Side-chain substitutions in a nanobody against a bacterial methyltransferase-family protein

The site on this bacterial methylated-DNA-[protein]-cysteine S-methyltransferase DNA binding domain-containing protein mixes acidic side chains with exposed aromatic and aliphatic ones. A binder has to cover the nonpolar surface without stripping water from carboxylates that it cannot pair. All structures and binding outcomes here are computed predictions, not measurements.

Target: MQPFTQAVIEQIKSIPAGKVMTYGGIAAAAGSPRAARQVVRILHSMSGKYDLPWHRVVNAKGEIALLDDESRFRQRSLLEDEGVEFGLNGRIDLSVYGA

Starting nanobody (VHH): EVQLVESGGGLVQPGGSLRLSCAASGRTSGIVIEAWYRQAPGKGRELVAGIGRRGRTDYADSVKGRFTISRDNAKNTLYLQMNSLRPEDTAVYYCAALDRRDVFSGGGLGSDWSYWGQGTLVTVSS

This is the structural model for those sequences.
């Protein structure tokens, strides 16, 4: 496993319930601030294998970035169960909920 | 350790209504999301409606405005009120539930559920 991939997995695993991180924030914390697309790929390929809390990752606007309705509903419901609130336009206040 | 049992299916004319029930038993306190799925003959299983523990609901476009999902927490029962039924609503309807313990497991993004019922048949026909 590449060192960056391992660092991304560890960062995602460390996100507490009720908090979120952004794709870019995870990339930066893993040592490559410009690699947000690689974080997206790691989430898609590795979430099931490593039991990642994928629902705790959102885009830089605090929005759910998943395209299909079922996955979007699931992510929002999981975050709401953990106490995360969504504002108008479906955005999470990252100053309150950012890890 | 959770069992889900659907009821309320049957034969109904187009334009009619049915209410499906899904009774949950066992250790239900960990359930965080519940949903109704349906599977029409020769087709894959599709999401109809979902409800989160905090009360957020969502619906497939094909049923918006006609179906209502709800939950009675005292009875541990999930409901699907189906109004203005159409022949294309004919399917076996299943309830599904996601346990908090399974949030991270499986194939991940939006498809794995901890428990499934055995289904109840709804037939919409003249």
């Amino acid at each position: 496993m590449q060192p960056f991939t391992q660092a991304v997995i560890e960062q995602i695993k460390s996100i507490p319930a009720g908090k979120v991180m952004t794709y870019g924030g995870i990339a930066a914390a893993a040592g490559s601030p410009r690699a947000a697309r690689q974080v997206v790929r790691i989430l898609h390929s590795m979430s099931g294998k490593y039991d990642l809390p994928w629902h705790r990752v959102v885009n830089a606007k605090g929005e759910i970035a998943l395209l299909d309705d079922e996955s979007r509903f699931r992510q929002r419901s999981l975050l709401e169960d953990e106490g995360v609130e969504f504002g108008l336009n479906g955005r999470i206040d990252l100053s309150v909920y950012g890890a | 350790e959770v069992q889900l049992v659907e009821s309320g299916g049957g034969l109904v004319q187009p334009g009619g209504s049915l209410r499906l029930s899904c009774a949950a038993s066992g250790r239900t306190s960990g359930i965080v999301i519940e949903a109704w799925y349906r599977q029409a003959p020769g087709k894959g299983r599709e999401l109809v409606a979902g409800i989160g523990r905090r009360g957020r609901t969502d619906y497939a476009d094909s049923v918006k405005g006609r179906f209502t999902i709800s939950r009675d927490n005292a009875k541990n029962t999930l409901y699907l009120q189906m109004n203005s039924l159409r022949p294309e609503d004919t399917a076996v309807y299943y309830c599904a539930a996601l346990d908090r313990r399974d949030v991270f497991s499986g194939g991940g993004l939006g498809s794995d559920w901890s428990y499934w019922g055995q289904g109840t048949l709804v037939t919409v026909s003249s």

Residues are numbered sequentially along each chain, not by an antibody scheme. Each mutant is made from and compared with the parent, the best design so far.

Lysine in place of Ser111, in the binder's CDR3, is predicted to strengthen binding. Serine only grazes target Glu70 and Arg74, whereas lysine forms a salt bridge with Asp68, lies against Glu70 and makes a backbone hydrogen bond to Arg74. A long, positive side chain appears to suit this acidic patch, and the mutant becomes the parent.

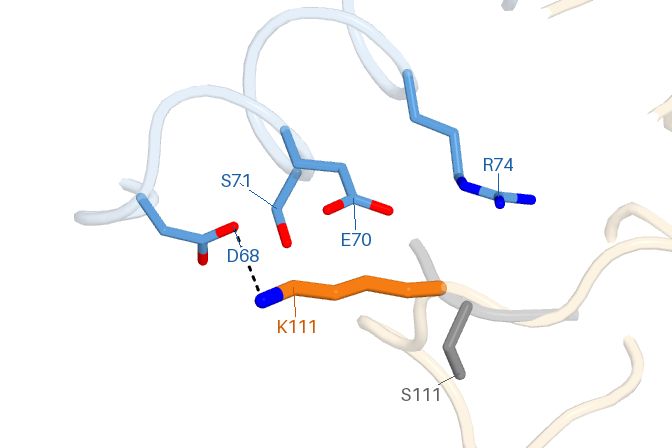
Lysine (orange) in place of Ser111 (gray), with target Asp68, Glu70, Ser71 and Arg74 (blue). In every panel, a dashed line is a polar contact in that particular model; the discussion ignores those that don't recur across predictions.

A mutant with tyrosine in place of Gly50 in CDR2 and glutamate in place of Gly108 in CDR3 scores far below the parent. Tyr50 extends a faint contact with target Phe73 into packing against Phe73 and Glu70, with a hydrogen bond to the latter's backbone. Glu108, however, has no stable contact to replace glycine's backbone hydrogen bond to target Trp54, and binder Leu109 leaves target His44. An unpaired charge or a crowded ring could be responsible; neither substitution is kept.

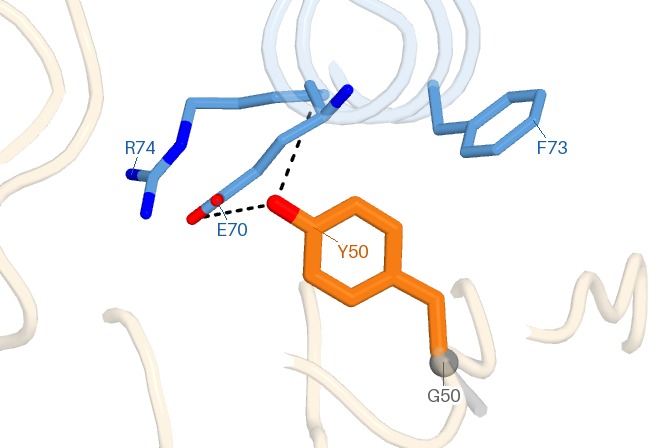
Tyrosine in place of Gly50, with target Glu70, Phe73 and Arg74.

With valine in place of Ile33 in CDR1, predicted affinity is lower. Isoleucine nestles among target Phe73, Arg74, Ser77 and Leu78. Valine, one carbon smaller, hardly reaches this helical face and probably leaves it underfilled, although binder Leu98 gains contact with target Arg74.

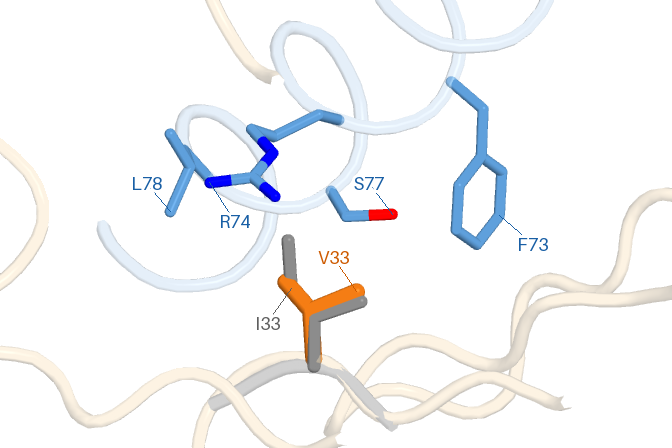
Valine in place of Ile33, with target Phe73, Arg74, Ser77 and Leu78.

Threonine in place of Leu98 in CDR3 gives a poorer predicted binder. Leucine brushes target Arg74 and Leu78, threonine only Arg74. The cost may be indirect, since binder Arg54 loses its hydrogen bond to the target Glu80 backbone and binder Lys111 its salt bridge to target Asp68.

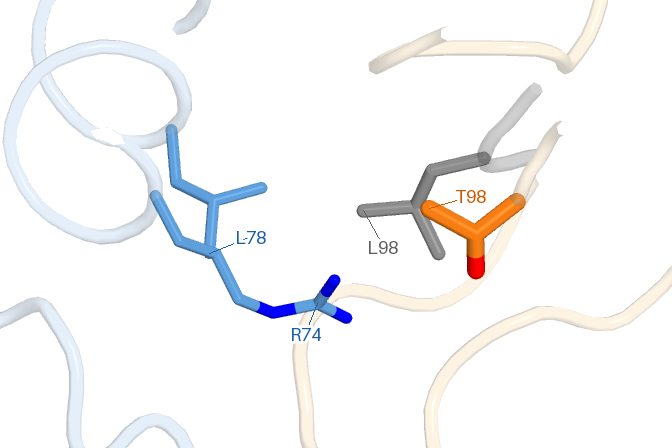
Threonine in place of Leu98, with target Arg74 and Leu78.

Lysine in place of Val32 in CDR1 leaves predicted affinity about the same. Packing against target Asp81 becomes a salt bridge, but binder Arg100 loses its own bridge to that residue. Target Glu80 likewise gains a bridge to binder Arg56 and loses a hydrogen bond to binder Arg54. The exchanges seem to cancel, and Val32 stays.

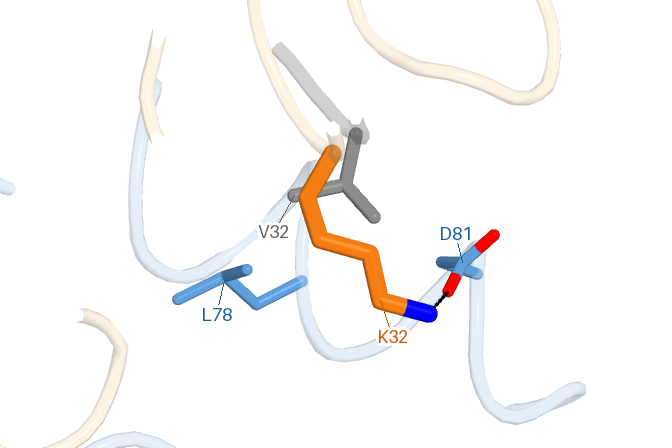
Lysine in place of Val32, with target Leu78 and Asp81.

Asparagine in place of Phe104 in CDR3 is expected to enhance affinity. Phenylalanine rests on target Asp51, Leu52, Pro53 and His55. Asparagine gives up His55 but adds a hydrogen bond to the Asp51 backbone, suggesting that this loop favors a compact polar partner. Elsewhere, binder Arg56 gains a salt bridge to target Glu80, and binder Gly110 loses a backbone hydrogen bond to target Arg74. Asn104 is carried forward.

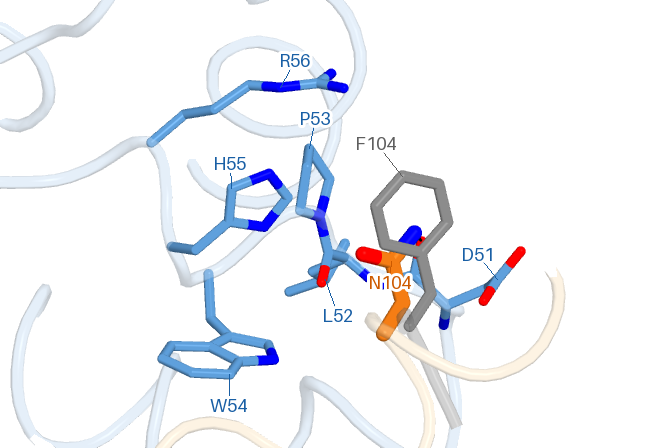
Asparagine in place of Phe104, with the target stretch from Asp51 to Arg56.

Leucine in place of Ile51 in CDR2 scores about level with the parent and is not adopted. Both isomers merely skim target Phe73, so their branching probably matters little.

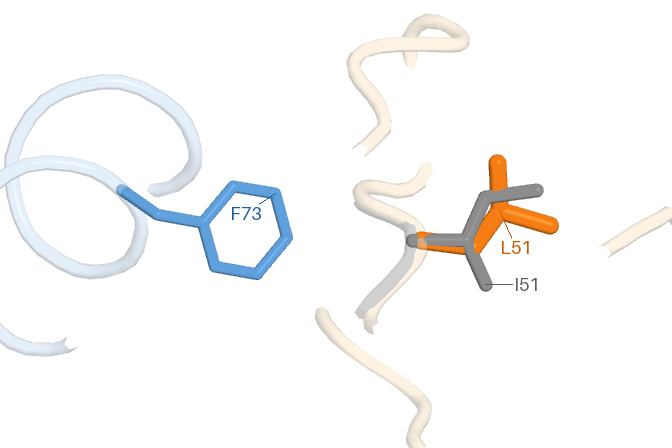
Leucine in place of Ile51, with target Phe73.

Glutamine in place of Arg53 in CDR2 is predicted to weaken binding. Arginine forms a salt bridge with target Asp81, which the shorter, neutral glutamine scarcely contacts. New packing of binder Arg54 against target Glu80 apparently does not compensate.

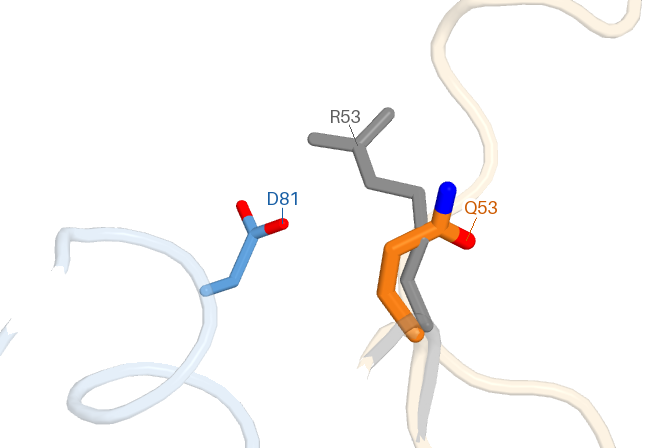
Glutamine in place of Arg53, with target Asp81.

Serine in place of Arg53, together with arginine in place of Lys111, leaves predicted affinity essentially unchanged. Ser53 replaces the salt bridge to target Asp81 with a hydrogen bond. Arg111 keeps the bridge to target Asp68 and trades packing against Glu70 for a backbone hydrogen bond to Arg74. Retaining a polar bond to Asp81 may distinguish serine from glutamine, though the two substitutions could also offset each other. The parent is retained.

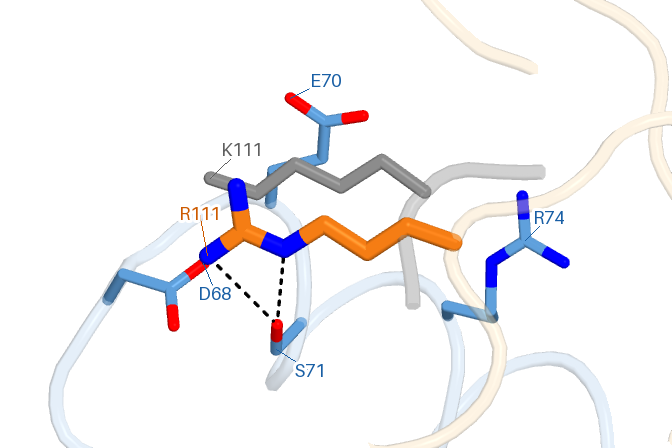
Arginine in place of Lys111, with target Asp68, Glu70, Ser71 and Arg74.

Combining tyrosine in place of Asn104 with asparagine in place of Asp112, both in CDR3, is expected to reduce affinity. Tyr104 reaches target His55 and hydrogen-bonds to the target's Arg56, but forfeits the bond to the Asp51 backbone. Binder residue 112 keeps its backbone hydrogen bond to target Arg74. The contacts point toward Tyr104, although this mutant alone cannot separate the effects.

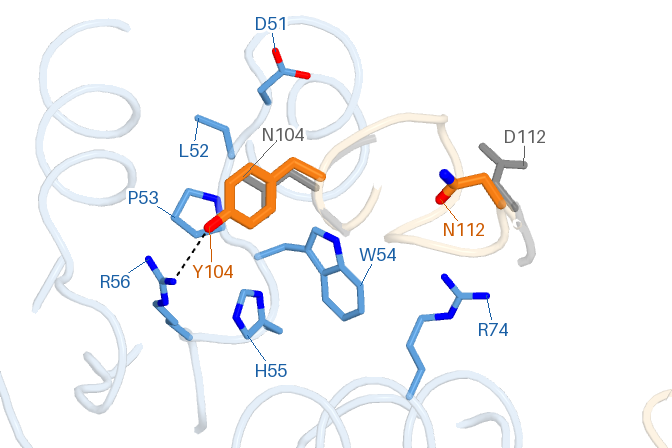
Tyrosine in place of Asn104 and asparagine in place of Asp112, with target Asp51 to Arg56 and Arg74.

Asparagine in place of Asp112 on its own scores about the same as the parent and is not kept. The bond to target Arg74 uses the binder's backbone and survives removal of the charge, though binder Ile33 loses its packing against target Phe73. This implicates Tyr104 in the preceding decline.

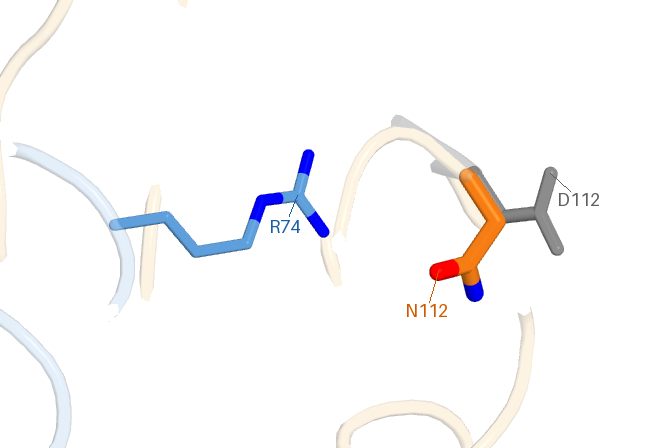
Asparagine in place of Asp112, with target Arg74.

With isoleucine in place of Thr57 in CDR2, predicted affinity holds steady. Either residue makes only glancing contact with target Phe73, so the added nonpolar surface seems to go unused. Thr57 remains.

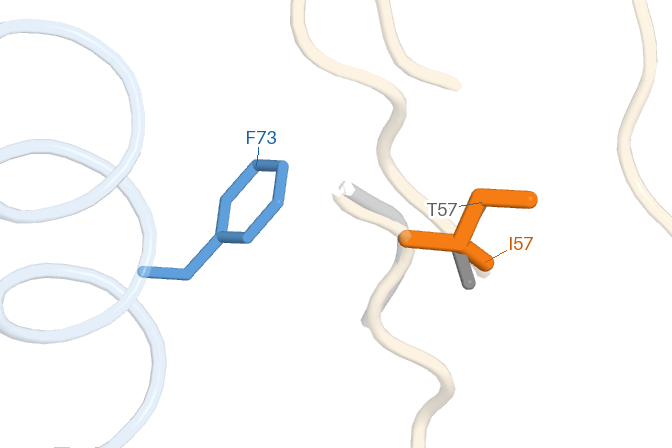
Isoleucine in place of Thr57, with target Phe73.

Histidine in place of Arg54 in CDR2 scores below the parent. Both lie against target Asp81, but only arginine hydrogen-bonds to the Glu80 backbone. The shorter, mostly neutral histidine is plausibly a poorer match for this acidic helix end.

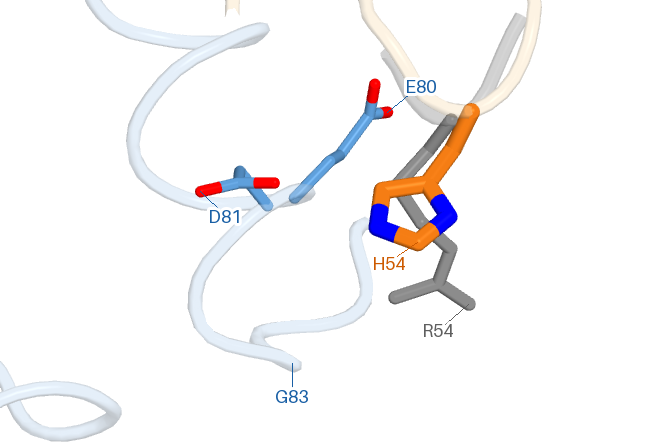
Histidine in place of Arg54, with target Glu80, Asp81 and Gly83.

The mutant with tyrosine in place of Asp58 in CDR2 and isoleucine in place of Gly108 in CDR3 is a better predicted binder. Tyr58 extends contact from target Phe73 to Asp69 and Glu70 and removes a negative charge near them. Gly108 only skirts target Trp54, Leu66 and Ser71 in this parent, whereas Ile108 settles against Leu43, His44, Trp54 and Leu66 and makes a backbone hydrogen bond to Ser47. Binder Lys111 also gains a salt bridge to target Glu70. Nonpolar burial and reduced repulsion may both contribute, but neither substitution is tested alone. Both pass into the parent.

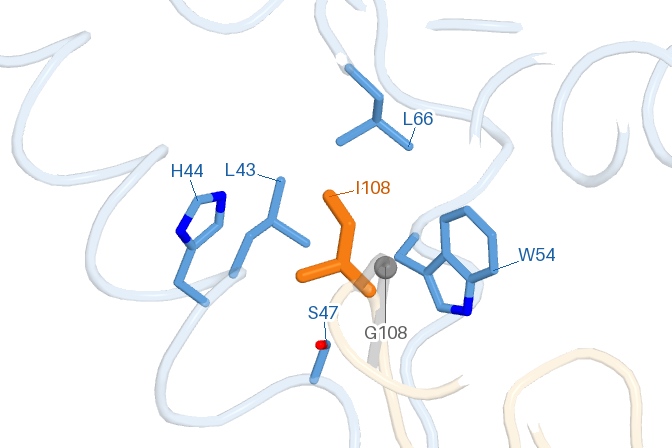
Isoleucine in place of Gly108, with target Leu43, His44, Ser47, Trp54 and Leu66.

With glutamine in place of Asn104, predicted affinity is lower. Both amides hydrogen-bond to the target Asp51 backbone and touch Asp51, Leu52 and Pro53, so the contacts do not explain the difference. The extra methylene may fit less comfortably.

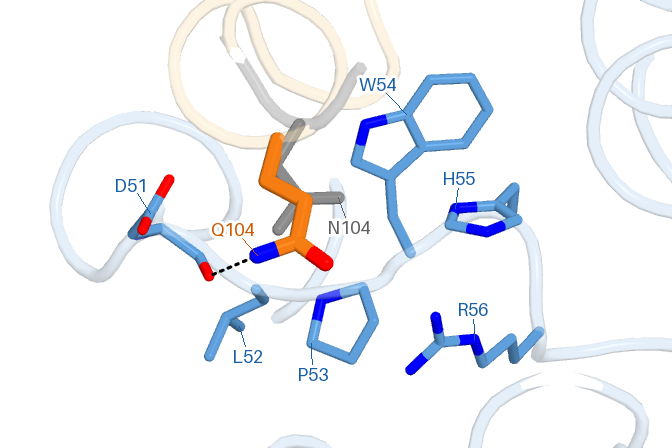
Glutamine in place of Asn104, with target Asp51 to Arg56.

Tyrosine in place of Asn104, paired with tyrosine in place of Gly106 in the same loop, is predicted to weaken binding. Tyr104 again exchanges the target Asp51 backbone bond for contacts with the target's His55 and Arg56, while Tyr106, like glycine, hardly meets target Gly48. Nearby packing increases, but binder Val32 loses contact with target Asp81 and binder Lys111 its bridge to target Glu70. The result fits a penalty for Tyr104 without excluding one for Tyr106.

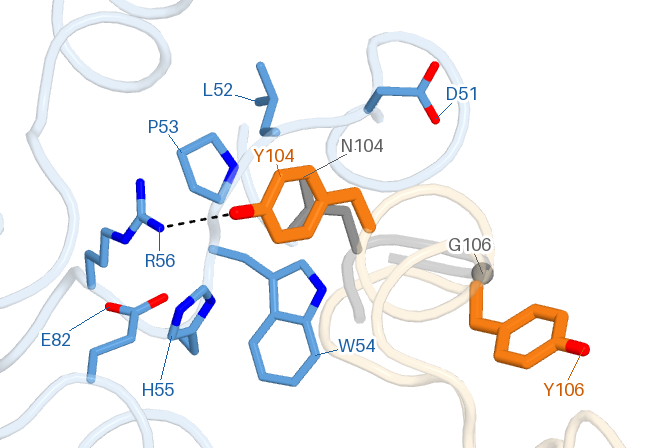
Tyrosines in place of Asn104 and Gly106, with target Asp51 to Arg56 and Glu82.

Leucine in place of Tyr58 gives a comparable predicted binder. It covers the same target residues, Asp69, Glu70 and Phe73, while binder Lys111 swaps its bridge to target Glu70 for a hydrogen bond to Ser71. An aromatic ring thus seems unnecessary here, although the parent keeps Tyr58.

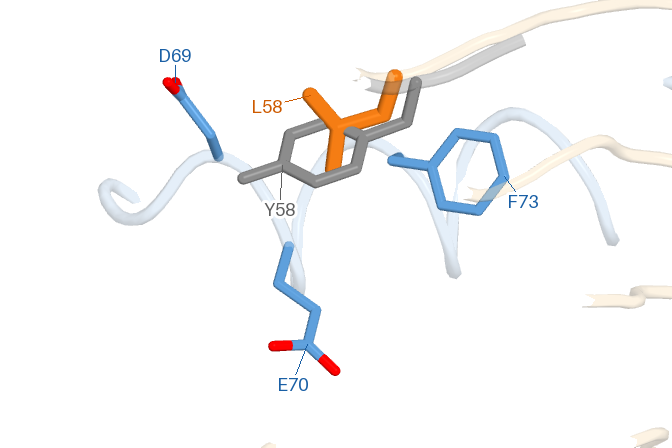
Leucine in place of Tyr58, with target Asp69, Glu70 and Phe73.

The best design overall carries Tyr58, Asn104, Ile108 and Lys111. It scores far above the starting nanobody, and its interface is predicted with confidence.

Final design: EVQLVESGGGLVQPGGSLRLSCAASGRTSGIVIEAWYRQAPGKGRELVAGIGRRGRTYYADSVKGRFTISRDNAKNTLYLQMNSLRPEDTAVYYCAALDRRDVNSGGILGKDWSYWGQGTLVTVSS

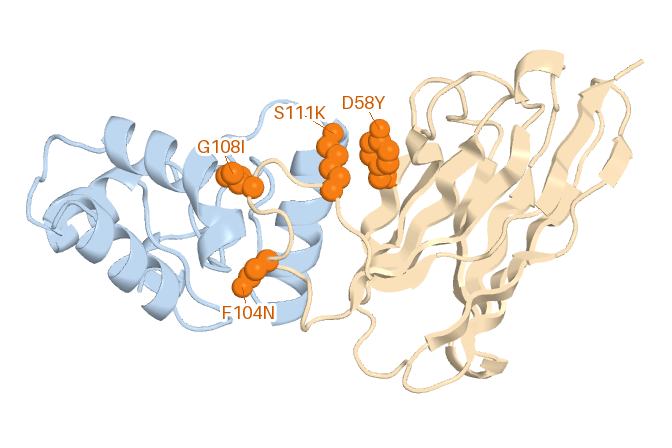
The final complex, with the target pale blue, the binder pale orange and side chains that differ from the start as orange spheres.

The predictions favor a binder that meets the target's acids with long, positive side chains: Lys111 at target Asp68 and Glu70, and Arg53 and Arg54 at target Asp81 and Glu80. Nonpolar packing comes from binder Ile33 between target Phe73 and Leu78 and, on evidence from the pair only, from Ile108 beside target Trp54 together with tyrosine or leucine at binder position 58. Against the target's Asp51 loop, asparagine is the preferred residue among those tried at position 104.

The predictions argue against smaller side chains at binder positions 33 and 98, larger ones at 104, glutamine at 53, histidine at 54, and the combination of Tyr50 with Glu108. They show little to gain from the swaps at peripheral positions 51 and 57, from neutralizing binder Asp112, or from offering another positive charge to the already paired target Asp81.